Comparing nanobody variants against copper resistance protein CopC

The target was copper resistance protein CopC from Methylobacteriaceae: MRFLLRPVALAAVLAFASPSLAAGPNGGQTTVADGHPIEFVATDTGVTFFVTGEDGKPAETAGLSAKAFVQAGGKTETLTLKPAAPNKLVADLKAPMPSGAKVVLSTKVHGHNIQARFEKQ

The starting nanobody, numbered sequentially rather than by an antibody scheme, was: QWQLVESGGGLVQAGGSLRLSCTASGFTFSDYMVGWYRQTAGNEREWVAFILRNGTTLYADSVKGRFTISRDNAKNTVYLQMNSLKPEDTAVYYCATFRSGPNGRKSWGQGTPVTVSS

This is the structural model for those sequences.
């Protein structure tokens, strides 16, 4: 049975639950989505997501289709992420992401949707 | 049939400790990553601690330094030692495991409730 995409976009209108986060090894925030630790790093010019596999090793991102939904100031921006070897998903930013922005990484792995939620500090 | 059974929950005063256990039947825990999640009323389950197949552990910042996950392969059991408990830790605690493979799946236990009184 296909997991229905919960209204993450609808949750942007309602209360967005605070995600469980941990400090990551690359200076970002780590969460666990569908058994995958994923770290989110933002600089003024770009975003990077580092994907770790169930075995604790970098998970290859080649061939993944991924987007990040960024909500700030009542608006939502969609970033199309590109794989970067070995385990990264990246996008450029036109402007620095504001503190407090809600970020949802969405990708499809072997037919399953994976969502990882972050809050930009 | 794969089953996960949590135990060890209960009522405890703030500052106290509890040790949760998750025992697997029908499969071997050491072949999979295992996580502890918690859920409060009206909210989605949130992860608090994970142990990966290679033994690496992760903790959410909200519990880091207070909670410890460990695995006893001989007993096919994963533990969550919860120290310095706060009222904010009140939740139903679930253990979960994830199968590797093209269509990886989660398996959940039924949960064990923890109440931390102020």

All structures and binding effects described here came from computation, not measurement.

Round 1 made the nanobody replacements R53N, S100I and N103V, which were computed to be strongly unfavorable against the start. R53, in the CDR2 loop, had held target E54 through a salt bridge and a backbone hydrogen bond, and the backbone of S100, in CDR3, had bonded to the same glutamate. The variant had no reliable pose, so a cost from losing the positive charge could only be inferred.

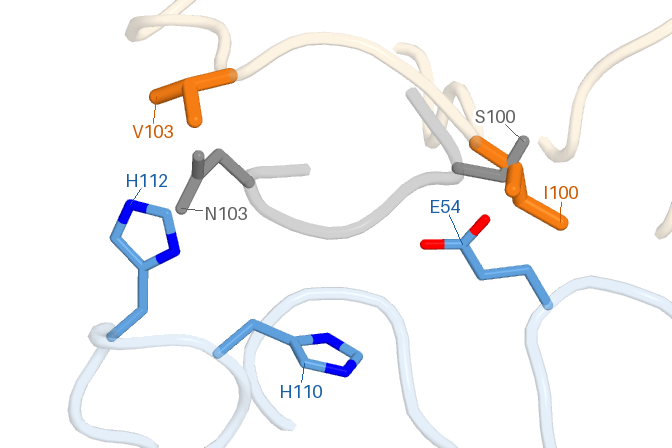
S100I and N103V on the earlier pose near target E54, H110 and H112, with old side chains gray, new ones orange and target residues blue. These views use one predicted model apiece and draw its polar contacts as dashes; the description keeps to bonds found in a majority of the models.

Round 2 paired M33H with L58Y and was computed to be highly unfavorable. M33, in CDR1, had rested against target G35 and E54, and L58 against target P37. Stiff rings may have fitted these surfaces poorly, but the new placement was uncertain.

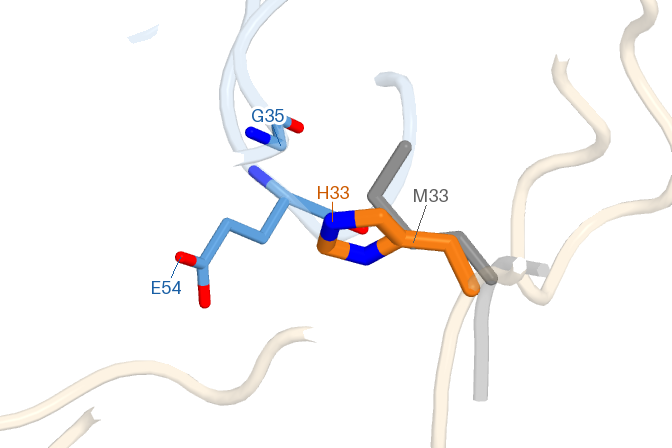
M33H beside target G35 and E54.

R53H and N103H, in round 3, were computed to be very unfavorable. N103 had lacked a steady partner, whereas R53 had touched target E54 and D55. No dependable complex emerged, perhaps because a mostly neutral histidine suited that acidic pair less well.

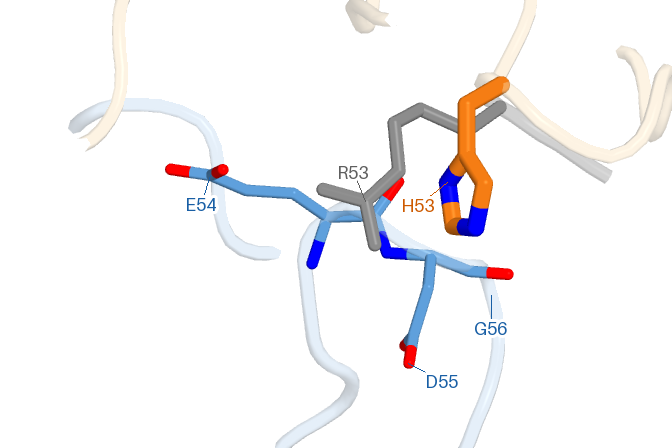
R53H on the earlier pose near target E54, D55 and G56.

For round 4, the combination of F50R, F98H, S100R and P102R was computed to be strongly unfavorable. F50 had covered target V32, and F98 had lain against target D34 and G35. Burying a charge against valine is usually costly, though with four replacements and no settled pose, F50R could not be singled out.

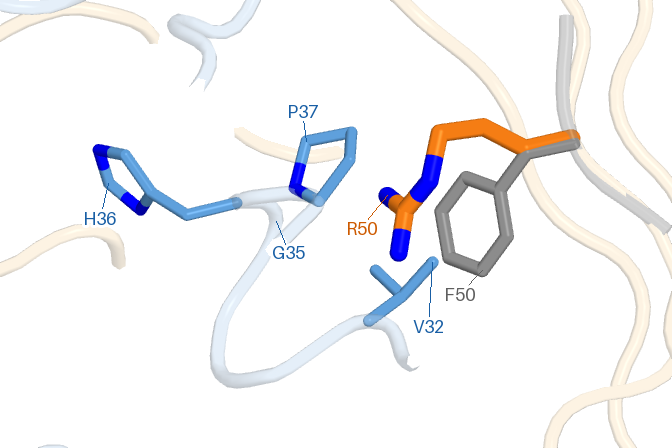
F50R on the earlier pose near target V32, G35, H36 and P37.

Round 5 brought M33N, F50I, R99H and P102Y, computed to be unfavorable by a wide margin. R99 and P102 had only grazed target E54 and H110, respectively. Disturbing the firmer packing of M33 and F50 was a plausible cause, but the new contacts could not be established.

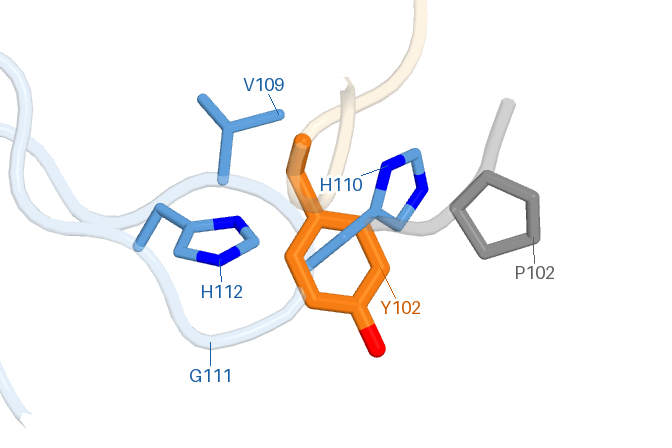
P102Y on the earlier pose near target V109, H110, G111 and H112.

In round 6, N54D with S100Y was computed to be unfavorable. N54 had hydrogen-bonded to the backbone of target D55, and S100 to target E54. The variant's position was unclear, but aspartate might have been repelled by this acidic loop, or tyrosine might have crowded it.

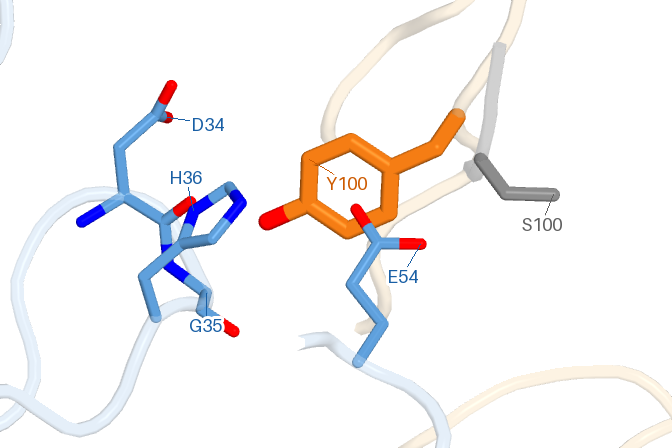
S100Y on the earlier pose near target D34, G35, H36 and E54.

L52M, N54H, S100K and N103D made up round 7 and were computed to be heavily unfavorable. L52 had nestled against target P37 and G56, near the bond from N54 to target D55. Reshaping both CDR2 residues may have spoiled that fit, although no trustworthy structure showed it.

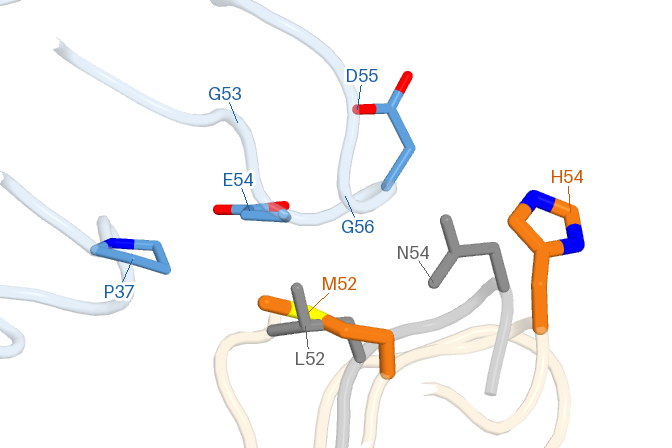
L52M and N54H on the earlier pose near target P37, E54, D55 and G56.

Round 8 tried M33T, L52V and N54K, and the set was computed to be strongly unfavorable. No binding arrangement was well defined. The shorter valine might have fallen short of target P37 and G56, and lysine might have missed asparagine's bond to target D55.

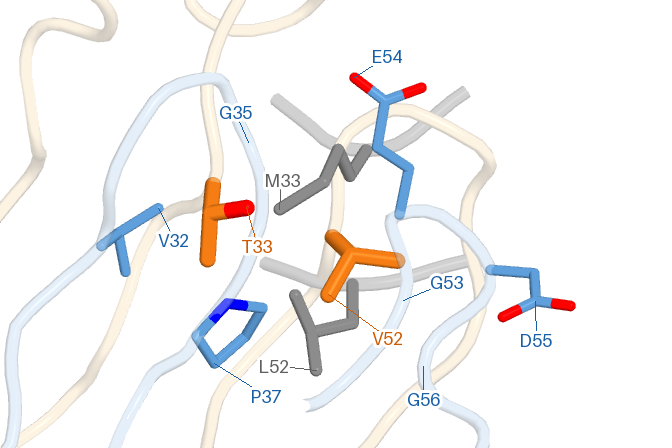
L52V and M33T beside target G35, P37, E54 and G56.

Round 9 combined R53K, F98W, N103E and G104T and was computed to be roughly neutral, so it was not carried forward. K53 still touched target D55 but lacked arginine's bonds to target E54. W98 preserved the packing on target D34 and G35 and added a hydrogen bond to that aspartate, as tryptophan's ring NH allows, while T104 reached target H112. Elsewhere, S100 let go of target E54, and K106 of target D34. Gains and losses may have cancelled.

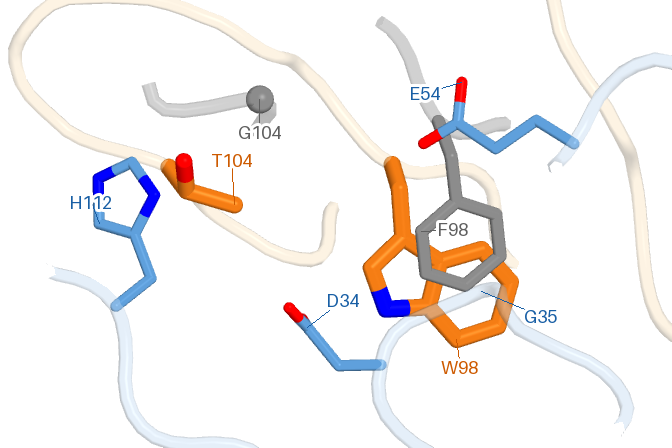
F98W and G104T beside target D34, G35, E54 and H112.

With M33G, L58A and N103Y, round 10 was computed to be very unfavorable, leaving the start as the best design so far. The first two replacements removed side-chain bulk that had met target G35, E54 and P37. Lost packing seemed a likely explanation, though the variant could not be placed reliably.

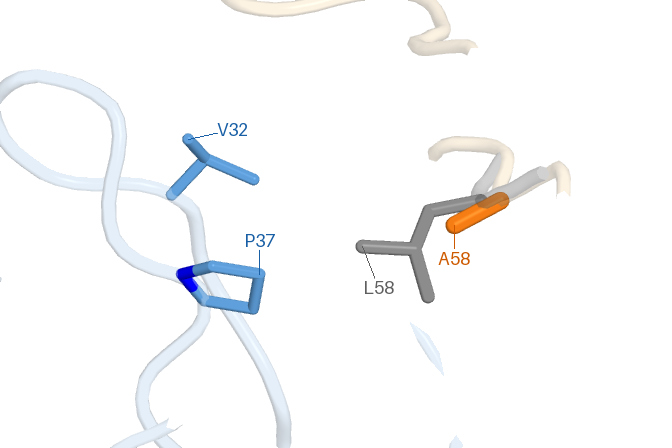
L58A on the earlier pose near target V32 and P37.

R99K and G101R, in round 11, were computed to be favorable, giving a new best design so far. The old residues had brushed target E54 and H110, and neither new one made steady contact. M33 gained packing on target V32 and P37, the R53 salt bridge moved from target E54 to D55, and nanobody S100 and K106 lost their contacts. Extra positive charge may have suited the acidic site, but the contacts did not clearly explain the gain.

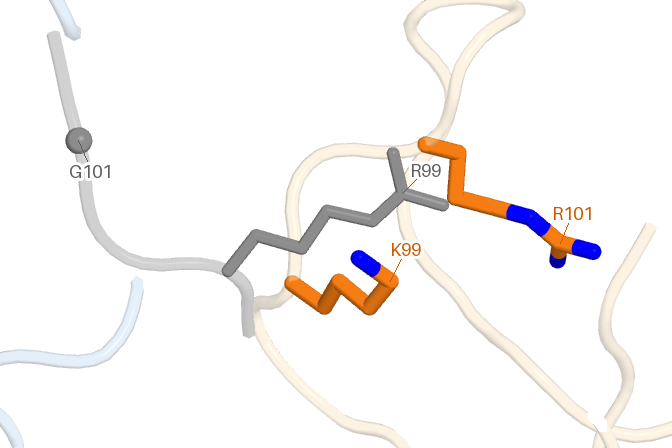
G101R and R99K, with the old binder laid onto the new pose and no target residue near enough to draw.

Round 12 added R53S, N54Y and L58I to that design and was computed to be strongly unfavorable. R53 and N54 had gripped target E54 and D55, while L58 had now been resting on target T30. Losing arginine's charge and asparagine's compact amide may have loosened the grip, but the resulting geometry was uncertain.

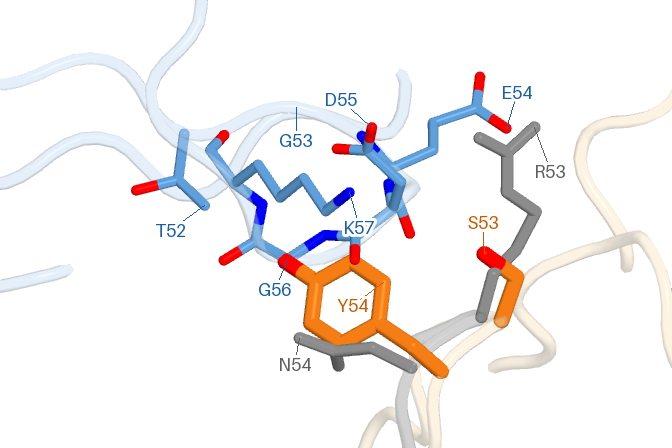
N54Y and R53S on the earlier pose near target E54, D55, G56 and K57.

In round 13, M33L, R53I, T56R and K106R were computed to be highly unfavorable. L33 retained target G35 and E54 but lost target V32 and P37. I53 still leaned on target D55, without the salt bridge to it or the backbone bond to target E54. R56 gained a hydrogen bond to the backbone of target G56, and R106 skimmed target D34, apparently too little to compensate.

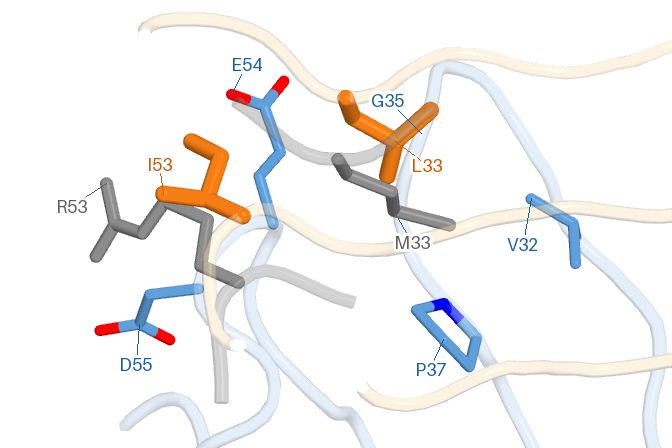
M33L and R53I beside target V32, G35, P37, E54 and D55.

Round 14 made Y32F, V34A, G104Y and the reversion K99R, which were computed to be favorable and were all kept. Where glycine had made no lasting contact, Y104 packed against target H112 and hydrogen-bonded to the backbone of target D34. The other three had no steady partners before or after. F50 also gained target G35, and K106 formed a salt bridge with target D34, while M33 lost target V32 and P37 and R53 lost its salt bridge. Tyrosine's long reach plausibly helped, but it was not tested alone.

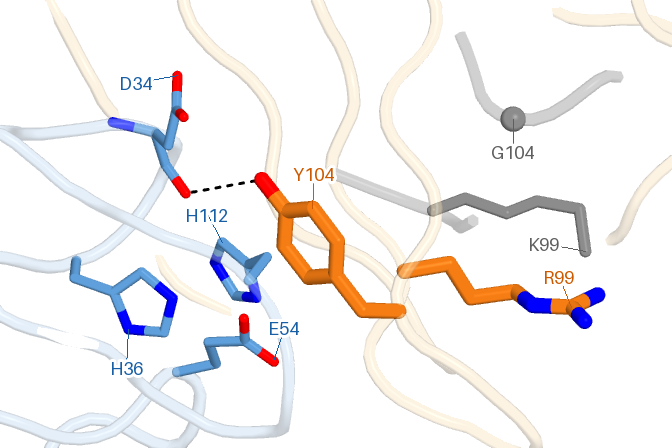
G104Y and K99R near target D34, H36, E54 and H112, with the old binder laid onto the new pose.

F50H with K106N, in round 15, was computed to be very unfavorable against the new best design so far. Histidine offered a more polar ring where F50 had covered target V32 and G35, and neutral asparagine could not form a salt bridge with target D34. Either could have mattered, and no convincing pose was obtained.

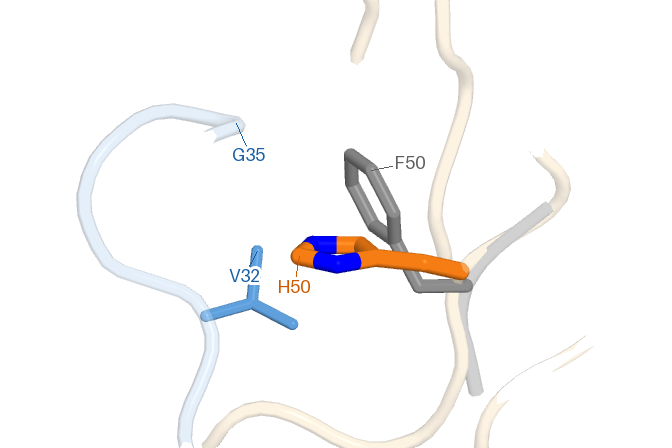
F50H on the earlier pose near target V32 and G35.

Round 16 introduced F29L, M33T and N103P, which were computed to be favorable and were carried forward. T33 kept methionine's contact with target E54 but not with target G35. Nanobody positions 29 and 103 had no steady contacts before or after, yet S100 gained a hydrogen bond to target H36. Proline may have stiffened CDR3 usefully, though the contacts left the cause open. M33T had also appeared in round 8, suggesting that the outcome there depended on the other replacements or the background.

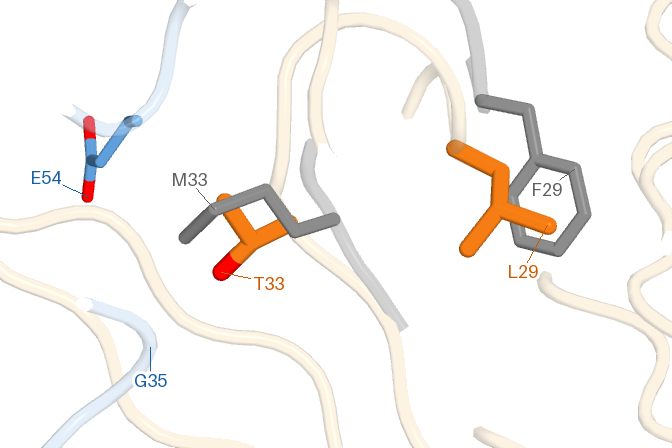
M33T and F29L with target G35 and E54.

In round 17, T33D, R53W and N54S were computed to be strongly unfavorable. All three original residues had touched target E54 or D55. Adding an acid and removing a base probably worked against that negative patch, although the variant's placement was unresolved.

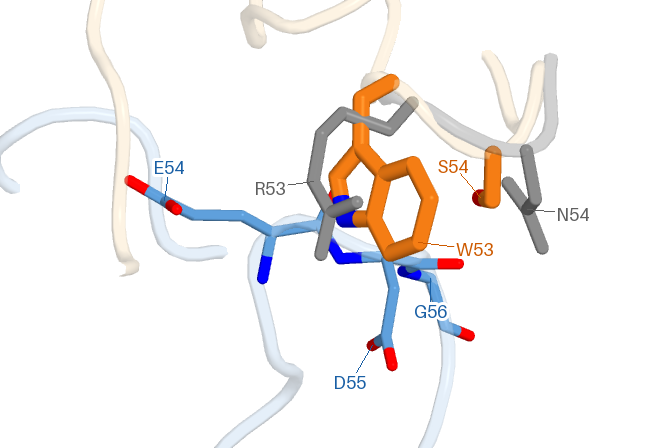
R53W and N54S on the earlier pose near target E54, D55 and G56.

The overall best was the round 16 design, which had a confidently predicted interface and was computed to be far more favorable than the start. It carried F29L, Y32F, M33T, V34A, G101R, N103P and G104Y: QWQLVESGGGLVQAGGSLRLSCTASGFTLSDFTAGWYRQTAGNEREWVAFILRNGTTLYADSVKGRFTISRDNAKNTVYLQMNSLKPEDTAVYYCATFRSRPPYRKSWGQGTPVTVSS

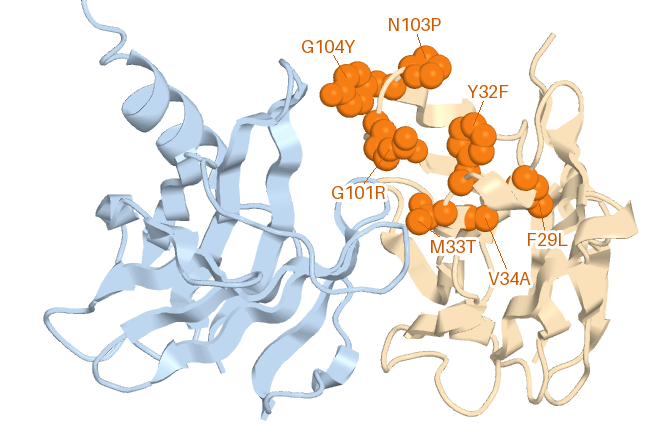
The whole final complex, with the target pale blue, the binder pale orange and side chains that differ from the start as orange spheres.

The predictions favored a binder that met the target's acidic E54 and D55 with a positive residue at position 53 and a small amide, N54. Lysine at 53 was tolerated in one combination, and a salt bridge there was not essential. Hydrophobic F50, L52 and L58 covered target V32, G35, P37 and G56, while methionine or threonine served at position 33. In the framework, W47 engaged target S20, T31 and V32, and D61 engaged target L21 to A23, though neither was varied.

In CDR3, the predictions favored an aromatic residue at 98 and lysine at 106 beside target D34, a small polar S100 bonding to target H36 and E54, and Y104, which ended up against target H110 and H112. They disfavored combinations that removed the charge at binder position 53, put acids at 33 or 54, made 50 polar, or reshaped 52, 54, 58 or 100. Because every round changed several residues, each single-position preference remained an inference.